Interviewer: The target is an HTH arsR-type domain-containing protein from Aeropyrum, possibly a single domain of it: MVKLEDIISSRGKLKILKVLFRRGQANITLIVRETGLHHRLVSKHIEELKTANIVGERRYGRLRIIYINYGEPKARILRDIVKTLDIS

The starting nanobody is: QVQLQESGGGLVQPGGSLRLSCAASGSTFTPIAMGWYRQAPGKQREPVAISISDGRTLYAEPVKGRFTISRDNAQNKVYLQMNSLKPEDTAVYYCWLLPAGSNEGSWGQGTQVTVSS

The predicted pose of the binder on its target:
Amino acid sequence: MVKLEDIISSRGKLKILKVLFRRGQANITLIVRETGLHHRLVSKHIEELKTANIVGERRYGRLRIIYINYGEPKARILRDIVKTLDIS
Amino acid sequence: QVQLQESGGGLVQPGGSLRLSCAASGSTFTPIAMGWYRQAPGKQREPVAISISDGRTLYAEPVKGRFTISRDNAQNKVYLQMNSLKPEDTAVYYCWLLPAGSNEGSWGQGTQVTVSS
Repeated sequence: MVKLEDIISSRGKLKILKVLFRRGQANITLIVRETGLHHRLVSKHIEELKTANIVGERRYGRLRIIYINYGEPKARILRDIVKTLDIS
Repeated sequence: QVQLQESGGGLVQPGGSLRLSCAASGSTFTPIAMGWYRQAPGKQREPVAISISDGRTLYAEPVKGRFTISRDNAQNKVYLQMNSLKPEDTAVYYCWLLPAGSNEGSWGQGTQVTVSS
């Protein structure tokens, strides 16, 4: 299981979460475009964030929509880190 | 459980400085983050500055360049040096600490900072 400290230490995961917290939800293509990360890395990070229950996924045919699981306490901490604070 | 005690709040004029201190006790814990939140009247509590165990320091945009967070890991203390204070910095400032393995973290009681002519 991916721990909260591992997520906080990952610039890639924080960049993905910044997109998701700003937009509410996003498909994989939008996340790749806005983070500038390689698609394979984004997909790997998304699966890890799903395992940690930070994000969820809805599918509509081939479209994968990633959303924040606001019921997860770790997600609320990550919101504070990425939404209000300047991540560079 | 972790107990947090803040000190250093008070009344200062615009342009002045304050240094907040927070001591953490009651623990065999490894903090993954320590920092400061604030709550102004009529607003939600928001992060101000966070020190992460990987060495990064994160600041809210309105305080960047004016506030500096620092830690004394040997004494489990965190500090907030607040320079060039403005009336909009008026708030209750809360110390916050996230222990490793925790999903929520711990809060201090808060210390009032008032910046007023």

Designer: All structures and effects on binding described here are computed predictions, not laboratory measurements.

Interviewer: What does G101K do, numbering sequentially along each chain?

Designer: It ranks far lower than the starting design, our baseline. Gly101 in the binder's CDR3 only grazes the target's Glu5. Lysine might seem a good partner for that acid, yet the variant cannot be placed reliably. Perhaps the loop needs glycine's flexibility.

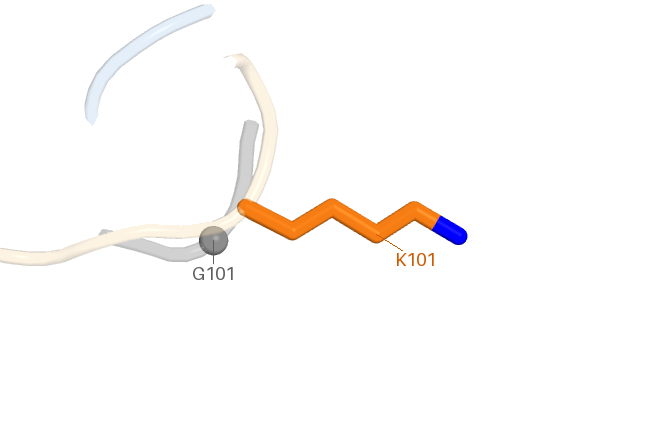
G101K, with the old side chain gray and the new one orange; target residues, blue in these close-ups, are too distant to appear. In every panel, a dashed line is a polar contact in that particular model; a bond that most other predictions lack is treated as absent in the text.

Interviewer: And S102P, next door?

Designer: That is expected to hurt. Ser102 has only marginal contact with the target's Leu4, and with proline the binding arrangement becomes uncertain. The ring may restrict the loop unfavorably.

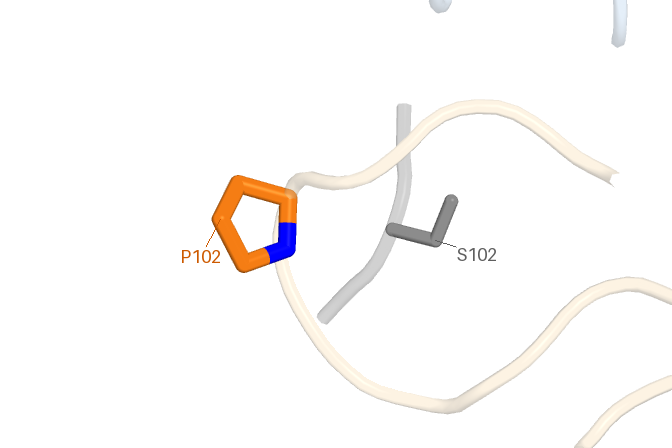
S102P laid onto the baseline's pose, with no target residue near enough to draw.

Interviewer: How does N103I fare?

Designer: It ranks much worse. Asn103 in CDR3 rests against the target's Lys74, whereas the isoleucine variant finds no dependable position. Losing a polar group beside lysine could matter, but the contacts don't establish the cause.

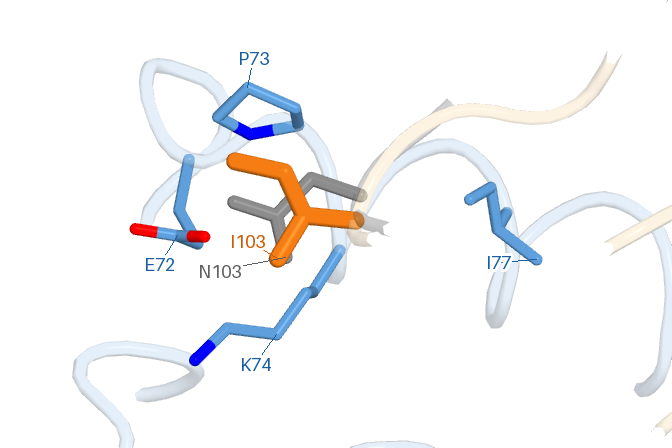
N103I laid onto the baseline's pose, with target residues Glu72, Pro73, Lys74 and Ile77.

Interviewer: What about L98F, also in CDR3?

Designer: It ranks lower. Leu98 lies against the target's Leu4, and phenylalanine reaches Ile77 as well. Binder Ile32 also gains contact with Leu4, and binder Asn103 hydrogen-bonds to target Lys74. These gains don't explain the decline: more contact need not mean a better design.

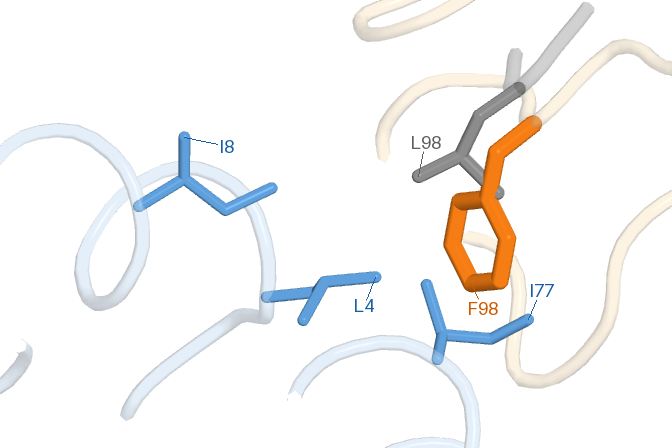
L98F with target residues Leu4, Ile8 and Ile77.

Interviewer: What happens with E104P?

Designer: The variant ranks worse. Glu104 in CDR3 skims the target's Pro73 and Ile77, and proline keeps only the faint Ile77 contact. So little changes at the interface that backbone restriction may be the cost.

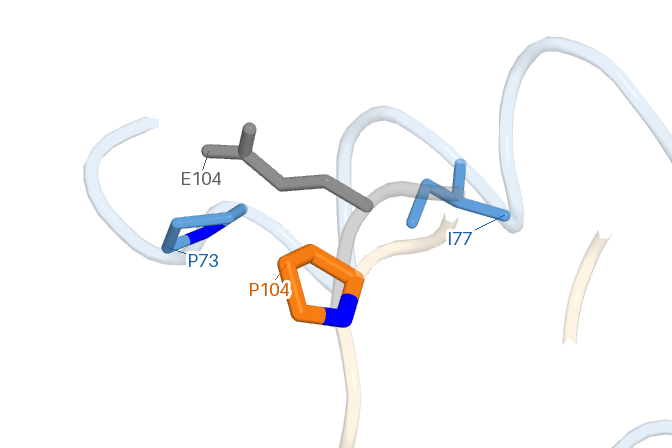
E104P with target residues Pro73 and Ile77.

Interviewer: And W96L, at the base of CDR3?

Designer: It is expected to hurt badly. Trp96 leans on Ile77 in a target helix, and with leucine no convincing complex emerges. The smaller side chain probably cannot replace tryptophan's broad nonpolar face.

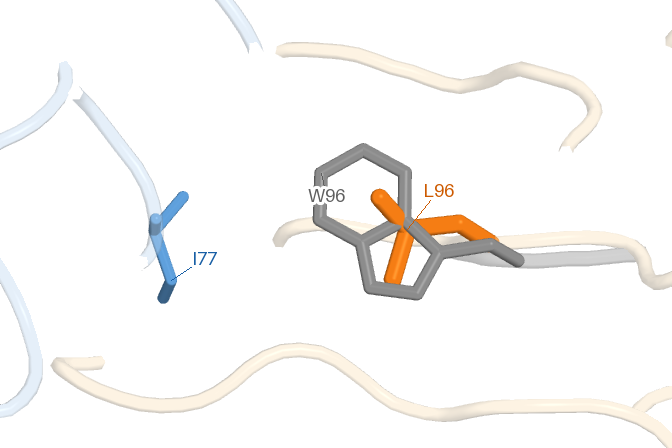
W96L with target residue Ile77.

Interviewer: In CDR2, what does R56M do?

Designer: It ranks higher and becomes the baseline. Arg56 hydrogen-bonds to the backbone of the target's Ile8; methionine instead settles against target Ser9 and Arg11. Binder Ile32 gains contact with Ile8, while binder Tyr37 loses its hydrogen bond to target Asp80. Removing a positive charge near Arg11 while keeping a long, flexible chain plausibly outweighs the lost bonds.

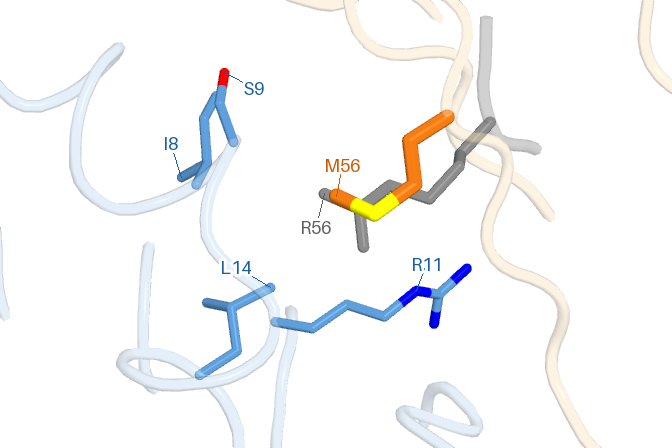
R56M with target residues Ile8, Ser9, Arg11 and Leu14.

Interviewer: How does I52Y compare with that baseline?

Designer: It ranks lower. Ile52 in CDR2 touches the target's Ile8. Tyrosine keeps that contact, hydrogen-bonds to Ile8's backbone and reaches target Ser9. Binder Leu98 gains target Glu5 and Ile8, but binder Ile32 loses Ile8. The ring may rearrange the packing without improving it.

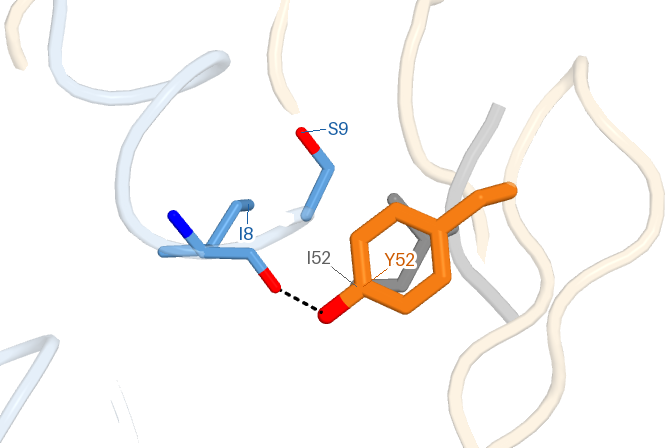
I52Y with target residues Ile8 and Ser9.

Interviewer: Back in CDR3, what about L98M?

Designer: This ranks far worse. In this baseline Leu98 touches both Leu4 and Ile77 of the target, and methionine leaves the docking unresolved. Since phenylalanine also falls short, leucine's compact, branched shape seems to matter beyond being nonpolar.

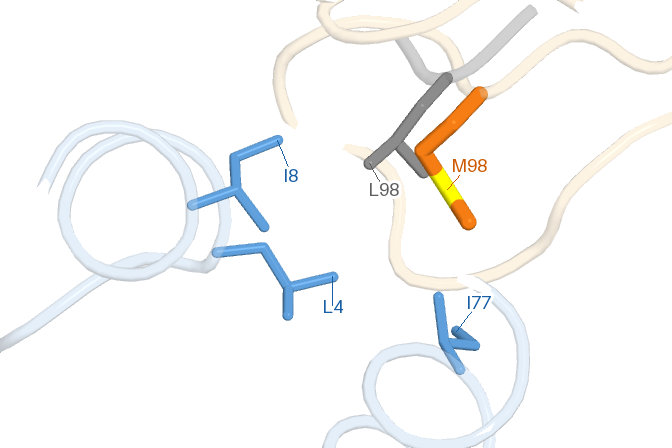
L98M with target residues Leu4, Ile8 and Ile77.

Interviewer: What is the effect of L58Y?

Designer: It is expected to hurt considerably. Leu58 in CDR2 nestles against Leu85 and Ile87 in the target's C-terminal tail. With tyrosine there is no trustworthy placement, perhaps because the ring is too bulky for that patch.

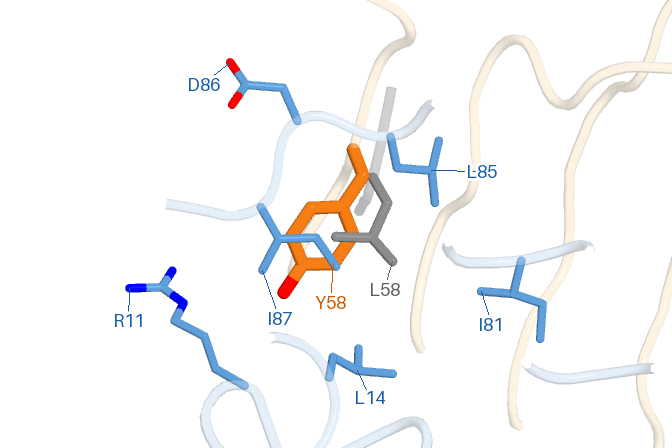
L58Y with nearby target residues, including Leu85 and Ile87.

Interviewer: And D54N?

Designer: That ranks better, so the baseline now carries R56M+D54N. Asp54 in CDR2 only brushes the target's Ser9, while asparagine sits against it and hydrogen-bonds to its backbone. The amide is similar in size but can donate a hydrogen bond, which charged aspartate cannot, and that likely explains the gain.

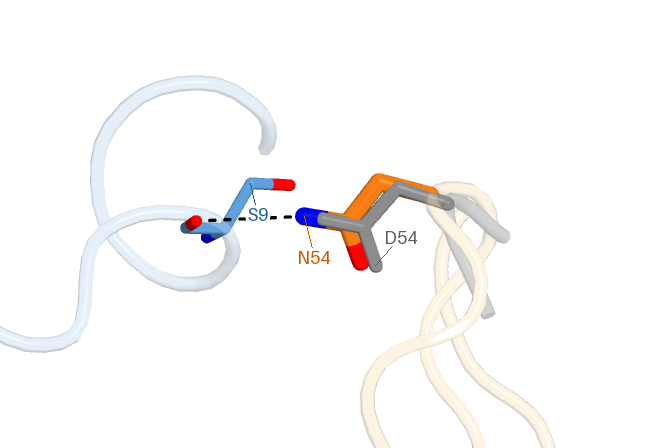
D54N with target residue Ser9.

Interviewer: What does N103V do?

Designer: It ranks about level, and the baseline stays. Asn103 in CDR3 now rests on the target's Pro73, and valine does the same. A polar group is evidently not essential here. Isoleucine's poor showing came on a different baseline, so size and context cannot be separated.

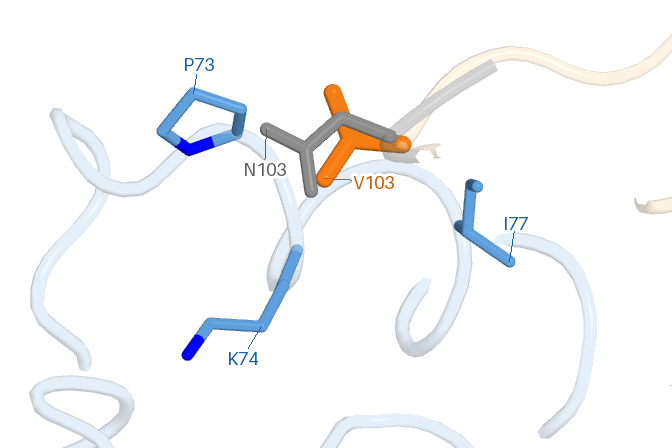
N103V with target residues Pro73, Lys74 and Ile77.

Interviewer: How about A33L, in CDR1?

Designer: It ranks much lower. Ala33 is just within reach of the target's Ile8, and leucine makes fuller contact. However, binder Met56 loses target Ser9, and binder Leu58 loses target Ile87. The extra bulk may wedge CDR2 away from its partners.

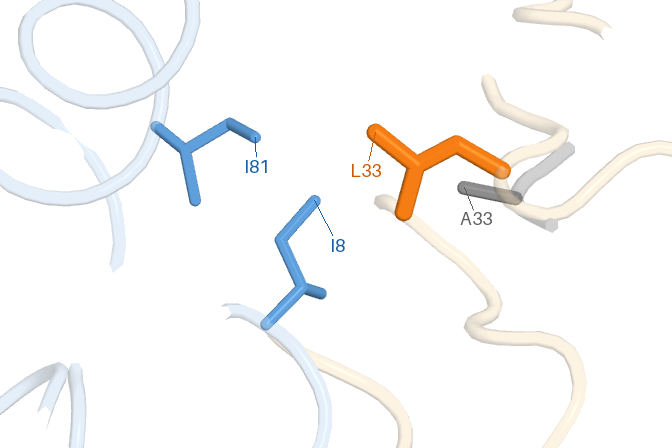
A33L with target residues Ile8 and Ile81.

Interviewer: What comes of L58D?

Designer: It ranks far worse. Leucine's contacts with target Leu85 and Ile87 give way to an uncertain complex. Aspartate would bring a charge to a greasy patch, near the target's acidic Asp86. Together with tyrosine, this suggests the site wants a medium-sized nonpolar residue.

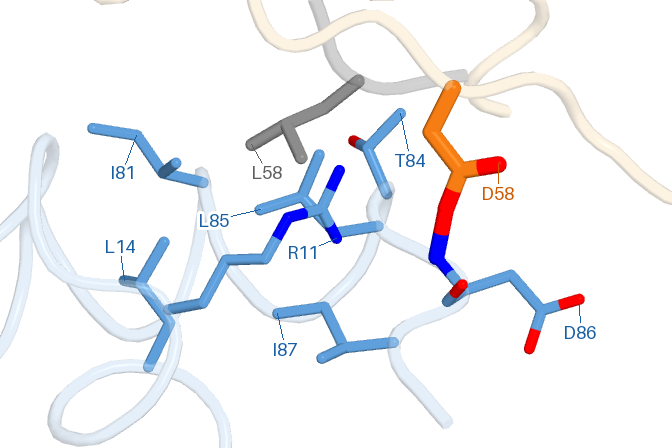
L58D with nearby target residues, including Leu85, Asp86 and Ile87.

Interviewer: And M56L?

Designer: It is expected to hurt. Met56 lies along the target's Ser9 and Arg11, while leucine only grazes Ile8 and Arg11. Binder Asn103 also shifts from target Pro73 to Lys74. Removing arginine's charge is apparently not the whole story; methionine's reach seems to count too.

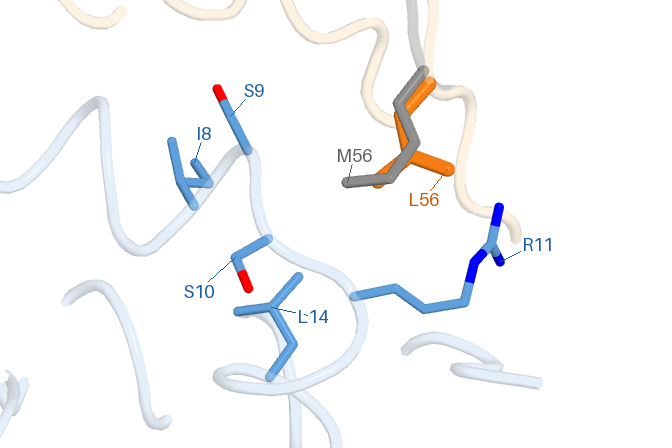
M56L with target residues including Ile8, Ser9 and Arg11.

Interviewer: What about Y59L, in CDR2?

Designer: The ranking is essentially unchanged, and the baseline keeps tyrosine. Both residues form a backbone-to-backbone hydrogen bond with the target's Asp86. That bond needs no particular side chain, which probably explains the tolerance.

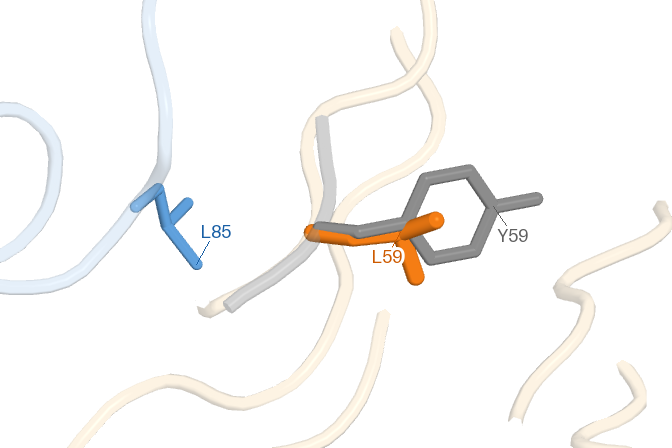
Y59L with target residue Leu85.

Interviewer: How does I52Y fare with Asn54 in place?

Designer: This time it ranks about the same, and is not kept. Ile52 already touches target Ile8 and Ser9; tyrosine retains both and hydrogen-bonds to Ile8's backbone. Binder Glu46, Ile50 and Leu98 gain target Thr84, Ile81 and Glu5, respectively, while binder Leu98 and Asn103 lose target Ile77 and Pro73. The exchanges seem to cancel.

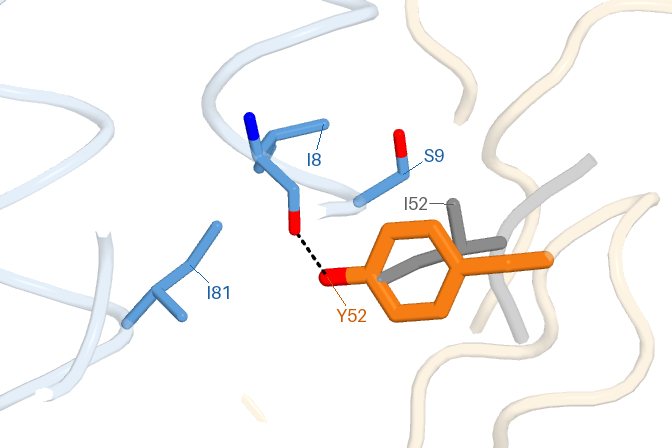
I52Y with target residues Ile8, Ser9 and Ile81.

Interviewer: Which design is best overall?

Designer: R56M+D54N ranks far higher than the start, with a confidently predicted interface. Its sequence is: QVQLQESGGGLVQPGGSLRLSCAASGSTFTPIAMGWYRQAPGKQREPVAISISNGMTLYAEPVKGRFTISRDNAQNKVYLQMNSLKPEDTAVYYCWLLPAGSNEGSWGQGTQVTVSS

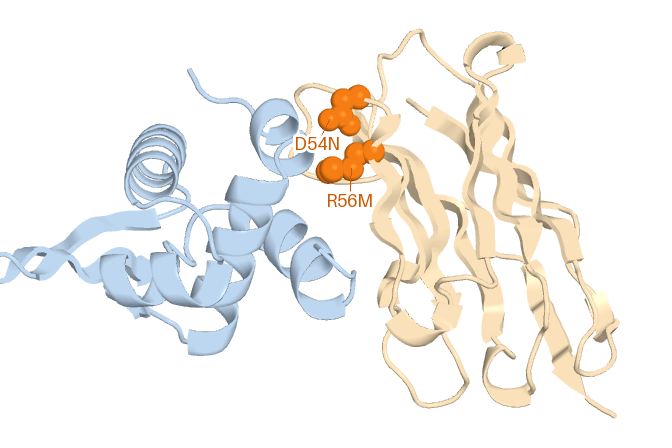
The final complex, with the target pale blue, the binder pale orange and the side chains at R56M and D54N as orange spheres.

Interviewer: What does this target want from a binder?

Designer: The predictions favor close, mostly nonpolar packing, with CDR2 doing much of the work. Along the target's Ile8, Ser9 and Arg11, they favor binder Ile32 and Ile52 for packing, a hydrogen-bond donor at 54 and a long, uncharged chain at 56.

At the target's tail, binder Pro47, Ile50 and Leu58 cover Leu85. Target Asp86 takes a backbone hydrogen bond from binder position 59 and a salt bridge from binder Lys64, although the binder's like-charged Glu61 sits close by. In CDR3, the predictions favor Leu98 against target Ile77 and keeping Trp96, while either asparagine or valine at 103 suits target Pro73.

In the binder, they argue against bulk at 33, tyrosine or aspartate at 58, lysine at 101, proline at 102 or 104, and contacts gained at the expense of a neighbor's fit.